Side-chain replacements in a minibinder against an archaeal hydrogenase 2 maturation protease

The target, an archaeal hydrogenase 2 maturation protease, has the sequence: MGNRKSILIVGIGNEYRRDDGIGVAVARHLRSIMGENDAVDIVEVTDASNIIDMMMEMDYKKMIVIDALYSHTIGEVYRFRKEVLLNMDQHLPHPSSTHAMDIVEAIRLAETLGIAEDMEVVMLCVGCKDFGLGKGLSRELEESMESIVEEVIKEMNVMGDNRCMNLHS

The starting design, a minibinder of 66 residues, has the sequence: LLEQYKELLARHQRMKKKTPEVYDRIAREGGKKAPEQLEKLKVVYAEYEDLIAEAKAKIAEEEAKL

Co-folded model of the target and the binder:
């Protein structure tokens, strides 16, 4: 088994804004499935600025961030790798996912300081439509929960080998 | 629009506030890279001040349209 204690899972969002709570819900679901696990840390945040402290203290090999993304395709999981995230323009608002930009800023600061340079970062954004006031996920999103969790688990099991430059072909 | 720029401003303000906390921690804990990291953090802080000013200007621009 690989170095699973080297993985940080971050569920980001506001559970009092309907589907914006999906990252938190997935993190809680994963925690209940995995129990106490020496390979993986799971955290829930609404303010990503504290992630820089974790990157300074911990020697994670991979960080997986779970967030909501406005989309008509509910429950679909979109993947964004670190290099794509770092190319996002910090001068512009990002209408689809505002939580992701706080994570991007933390990663950018870490890159500037030369910390966690070898850490793999992947954002898994879940397609959602209902960001209204209120607690609880939409039914469509609830029905996709197991599929979403499977995508996160799949991403957890792809470590080290993805550093090879010939992963595509 | 206007609300999106207000959220952009809030993000930059959070990062500006976080930068001194990181600075103080690196200064306290030290390390071989600390002198370079502390100098870079001064630059980062100034950059967030510029980003905040820019976002405030965009907000004012959008408010003038109302």
């Amino acid at each position: 088994m690989g170095n699973r204690k080297s993985i940080l899972i971050v569920g980001i969002g506001n559970e009092y804004r309907r589907d914006d709570g999906i990252g938190v819900a997935v993190a809680r679901h994963l925690r209940s499935i995995m129990g106490e696990n020496d390979a993986v840390d799971i955290v829930e945040v609404t303010d990503a600025s504290n992630i820089i402290d974790m990157m300074m203290e911990m020697d994670y090999k991979k960080m997986i961030v779970i967030d909501a993304l406005y989309s008509h395709t509910i429950g679909e999981v979109y993947r964004f790798r670190k290099e794509v995230l770092l190319n996002m323009d910090q001068h512009l608002p990002h209408p689809s996912s505002t939580h992701a930009m706080d994570i991007v800023e933390a990663i950018r600061l870490a890159e500037t300081l030369g910390i966690a340079e070898d850490m793999e970062v992947v954002m898994l954004c879940v397609g959602c439509k209902d960001f209204g006031l209120g607690k609880g996920l939409s039914r469509e999103l609830e029905e996709s929960m197991e599929s979403i969790v499977e995508e996160v688990i799949k991403e957890m099991n792809v470590m080290g080998d993805n550093r090879c430059m010939n992963l595509h072909s | 629009l206007l609300e999106q720029y207000k959220e952009l401003l809030a993000r930059h303000q959070r990062m500006k506030k976080k930068t001194p906390e990181v600075y103080d921690r690196i200064a306290r804990e030290g390390g071989k890279k600390a002198p370079e990291q502390l100098e870079k953090l001064k630059v980062v802080y100034a950059e967030y001040e510029d980003l905040i000013a820019e976002a405030k200007a965009k907000i004012a621009e959008e408010e003038a349209k109302l």

The site comprises two helical stretches of the target and nearby loops. One stretch presents S49, I52, M56 and the acidic D53 and E57. The other runs from the acidic D102 and E105 to the nonpolar L109 and L113. A loop containing Q90 to P95 borders them. The binder meets this surface with its first and second helices.

All structures and outcomes here are computed rather than measured, with each replacement judged by how a structure prediction model rates the interface. Each mutant is made from, and compared with, the incumbent, the best design so far.

The first mutant, Q4E, is predicted to be tolerated, and the starting design remains the incumbent. Q4, near the beginning of the binder's first helix, rests against P93 and P95 of the target loop. Glutamate is similar in shape and keeps only the P93 contact. Prolines offer no partner for its charge, and the P95 contact appears to matter little.

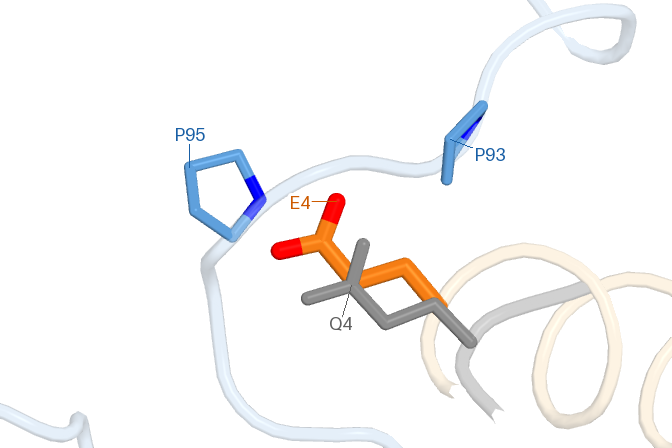
Q4E beside target P93 and P95, with the old side chain in gray, the new one in orange and target residues in blue. Here and below, any dashes link polar atoms that lie close in one sampled model; a bond that most other predictions lack is treated as absent in the text.

M15H, in the middle of the first helix, brings a predicted gain. Methionine lies against target E105 alone, whereas histidine also reaches S49 and D102 and forms a hydrogen bond to D102. A ring that can donate a hydrogen bond plausibly suits this acidic patch better than a flexible nonpolar chain. Elsewhere, binder R11 gains a salt bridge to target E105, while binder L8 and H12 lose contacts with the loop. This mutant becomes the incumbent.

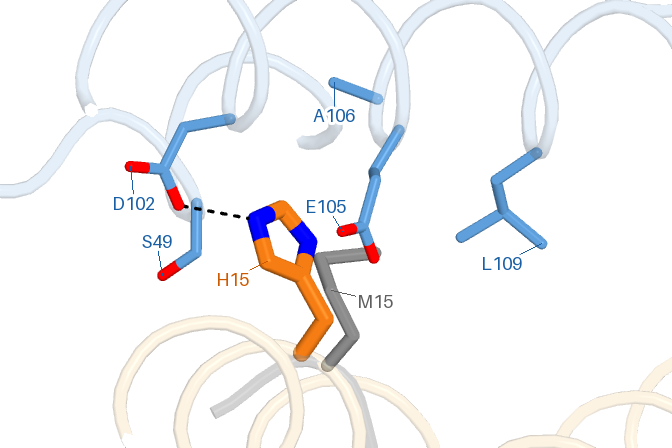
M15H with target S49, D102, E105, A106 and L109.

The neighboring replacement R14A gives a large predicted loss. The binder's arginine forms a salt bridge with target D102, while alanine makes no lasting contact. The bridge from binder R11 to target E105 also disappears, so the cost may reflect weaker charge pairing across the whole patch.

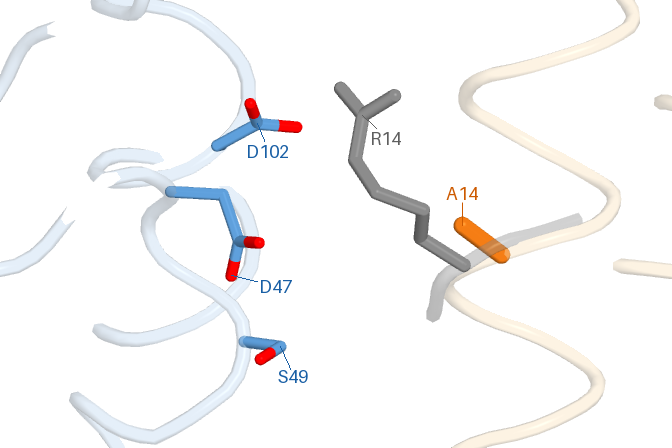
R14A with target D47, S49 and D102.

With R25F, late in the first helix, predicted affinity decreases. Arginine pairs with both D53 and E57 of the target, hydrogen bonds to the D53 backbone and leans on M56. Phenylalanine touches M56 and E57 but supplies none of the polar interactions. Packing alone seems a poor substitute beside two carboxylates.

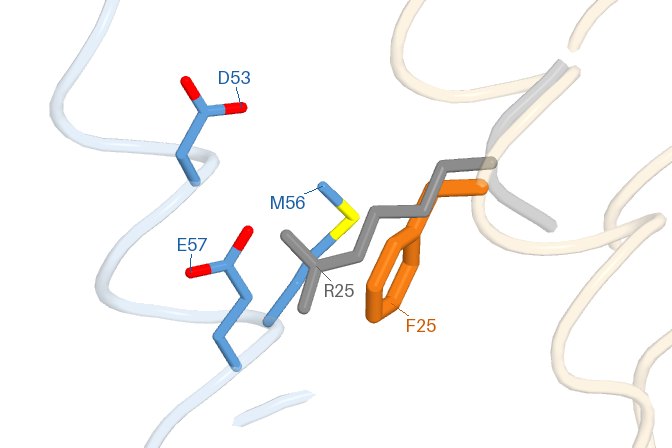
R25F with target D53, M56 and E57.

R14H is predicted to be very damaging. Histidine only grazes target S49, and the salt bridge to D102 is gone, as is the one from binder R11 to target E105. Shorter than arginine and mostly uncharged at neutral pH, histidine probably lacks both the reach and the charge needed here.

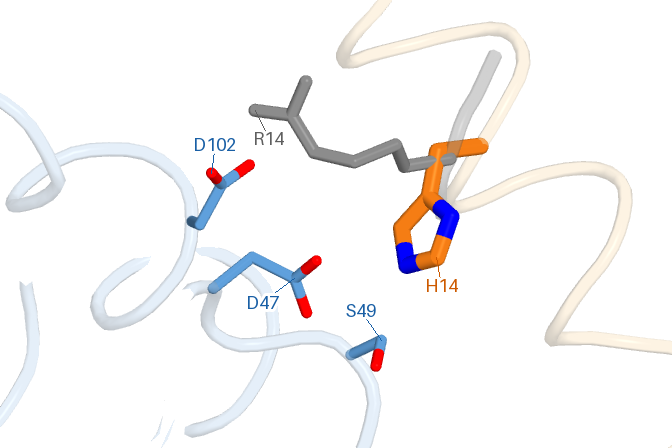
R14H with target D47, S49 and D102.

In the second helix, Y48F is predicted to be harmless, though it offers no advantage and is not kept. Tyrosine lies against target E105 and hydrogen bonds to it. Phenylalanine preserves the packing without the bond, which suggests that the hydroxyl is dispensable. The salt bridge from binder R11 to E105 is lost here too, so its loss alone is unlikely to explain the results at position 14.

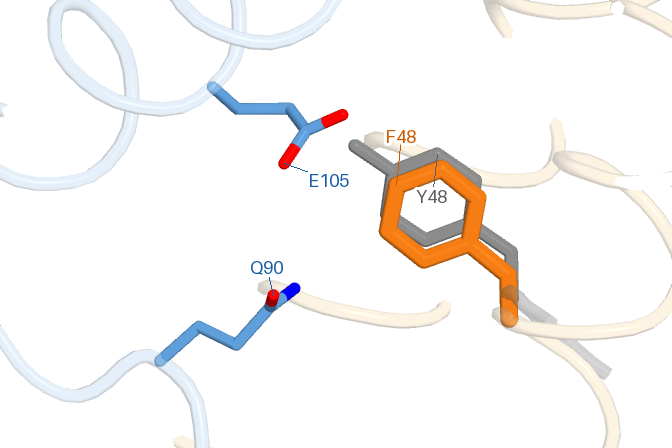
Y48F with target Q90 and E105.

The R14L mutant is less likely to bind, by the model. Leucine settles against target S49 but cannot pair with D102. The loss is smaller than with alanine or histidine, perhaps because of this packing or because binder R11 now bridges to D102. All three replacements point to the value of arginine at position 14.

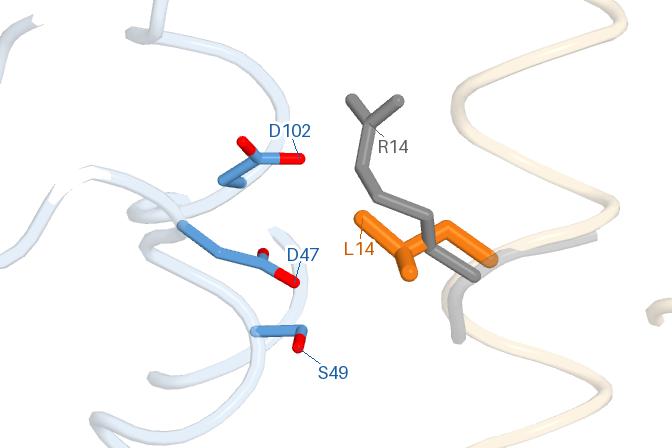
R14L with target D47, S49 and D102.

K40S, in the second helix, is predicted to be harmful. Lysine lies along target T112 and donates a hydrogen bond to its backbone, whereas serine scarcely reaches that residue. No salt bridge is involved, so side-chain length is the likelier explanation.

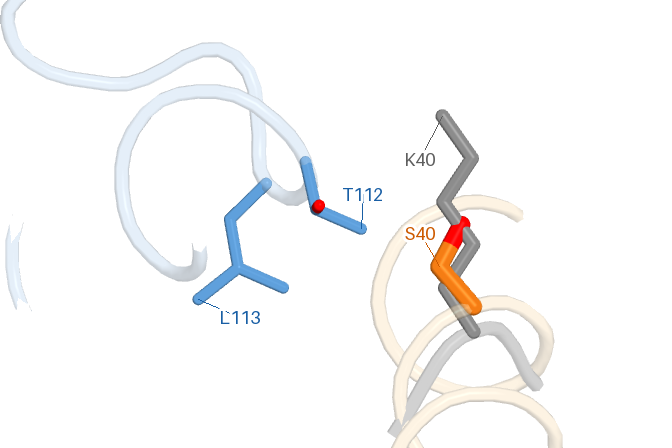
K40S with target T112 and L113.

One position along, L41F sharply decreases predicted affinity. Both side chains contact target L113, but with phenylalanine, binder Q37 no longer packs against L113 and binder K40 loses its hold on T112. The larger, rigid ring may crowd this part of the interface and displace its neighbors.

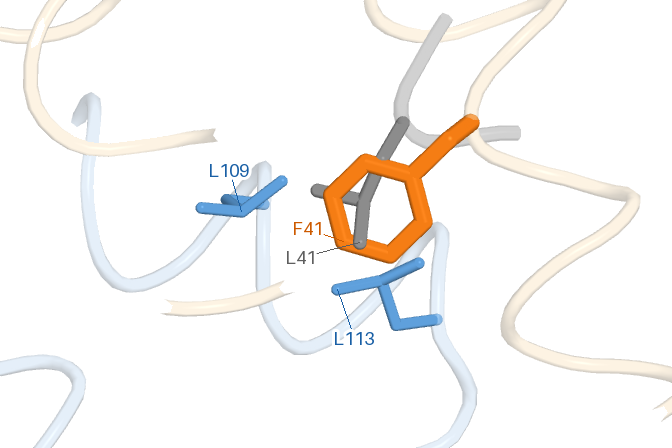
L41F with target L109 and L113.

H15W is predicted to be advantageous. Tryptophan retains the hydrogen bond to target D102 and the contacts with S49 and E105, and it extends to I52, A106 and L109. Its indole combines an NH donor with a broad nonpolar face, which apparently suits a spot where acidic and hydrophobic residues meet between the two target helices. This mutant becomes the incumbent, and W15 is carried forward.

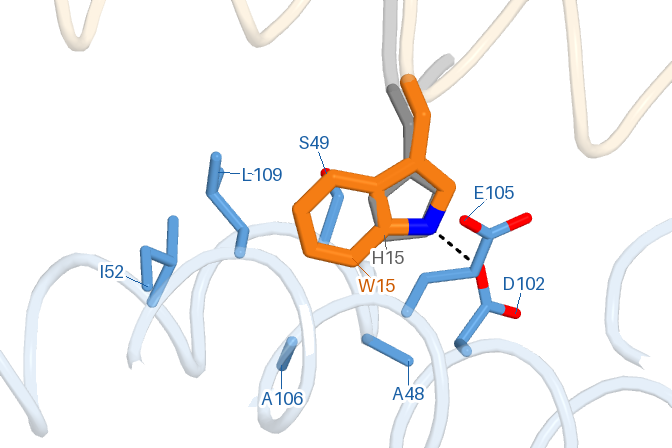
H15W with target A48, S49, I52, D102, E105, A106 and L109.

A turn further along the first helix, K18S produces a predicted loss. Lysine runs across target S49 and I52, hydrogen bonds to N50 and forms a salt bridge with D53. Serine offers only a hydrogen bond to S49, which seems too little to replace both the packing and the charge.

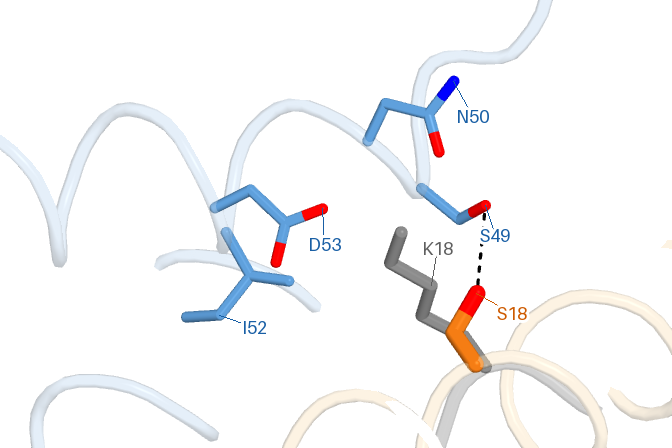
K18S with target S49, N50, I52 and D53.

L51E leaves predicted affinity about the same, and the incumbent stands. This second-helix leucine touches target H91, while glutamate finds no steady partner. That contact at the edge of the site appears to contribute little.

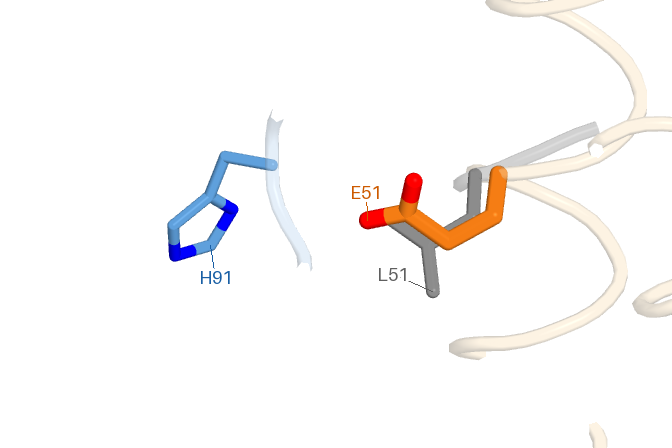
L51E with target H91.

W15Q is predicted to be damaging. Of tryptophan's target contacts, glutamine keeps only E105. Although its amide could donate a hydrogen bond, it makes none to D102. Glutamine thus resembles the original methionine, supporting the inference that this position favors a ring bearing a donor over a flexible chain.

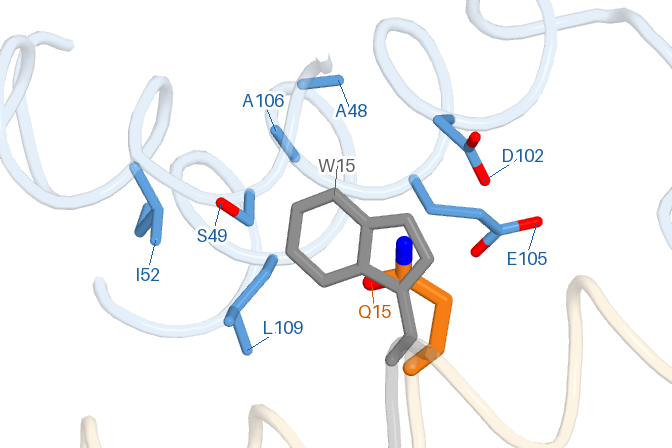
W15Q with target A48, S49, I52, D102, E105, A106 and L109.

The H12Y mutant is about as likely to bind as the incumbent, by the model, and is set aside. Histidine at this first-helix position brushes target Q90, H91 and E105. Tyrosine forms a hydrogen bond to H91 with no evident benefit, possibly because such a bond merely replaces one to water.

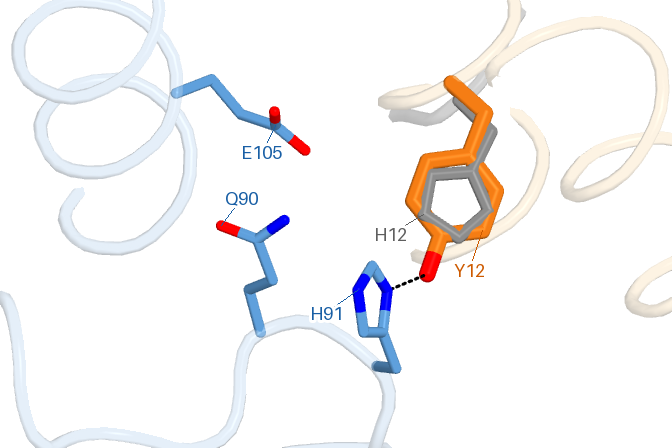
H12Y with target Q90, H91 and E105.

E7K, a charge reversal early in the first helix, is predicted to be neutral and is not retained. Glutamate rests on target T98, and lysine makes no persistent contact. Extra positive charge seems to do little without an acidic partner.

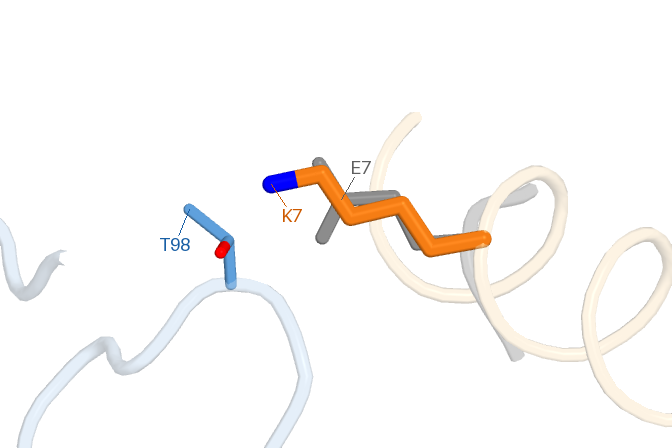
E7K with target T98.

For I26N, late in the first helix, the predicted loss is large. Isoleucine spans the target's hydrophobic M56 and L113, whereas asparagine leaves both and touches I115. Nearby contacts rearrange: binder V22 gains packing, but binder L41 loses target L113 and binder K40 loses its hydrogen bond to T112. A polar amide probably cannot hold this nonpolar cluster together.

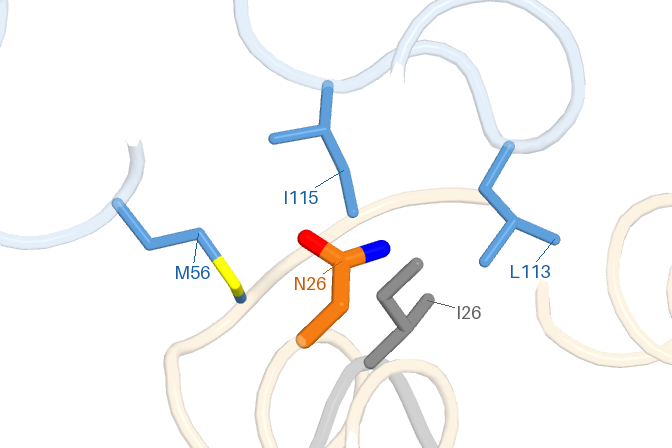
I26N, with the old binder laid onto the new pose, beside target M56, L113 and I115.

The best design overall differs from the start only by M15W, reached by way of histidine. By the model it is far more likely to bind than the starting design, and its interface is predicted with confidence. Its sequence is: LLEQYKELLARHQRWKKKTPEVYDRIAREGGKKAPEQLEKLKVVYAEYEDLIAEAKAKIAEEEAKL

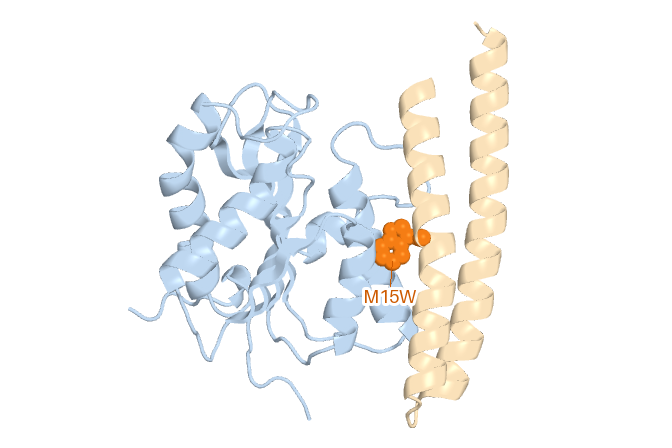
The whole final complex, with the target in pale blue, the binder in pale orange and the M15W side chain as orange spheres.

The predictions favor a binder with tryptophan at position 15, lying between the two target helices and hydrogen bonding to D102. Around it they favor long, positive side chains facing the target's acids: R14 for D102, K18 for D53, and R25 for D53 and E57. At the hydrophobic patch formed by target M56 and L113, they favor the binder's aliphatic I26 and L41, with K40 long enough to reach the backbone of target T112.

Binder positions 4, 7, 12, 48 and 51 each tolerate the one replacement tried, without a predicted gain. The changes to avoid, by the model, are removing the salt bridges at 14, 18 or 25, putting a flexible chain at 15, shortening 40, making 26 polar and placing an aromatic ring at 41.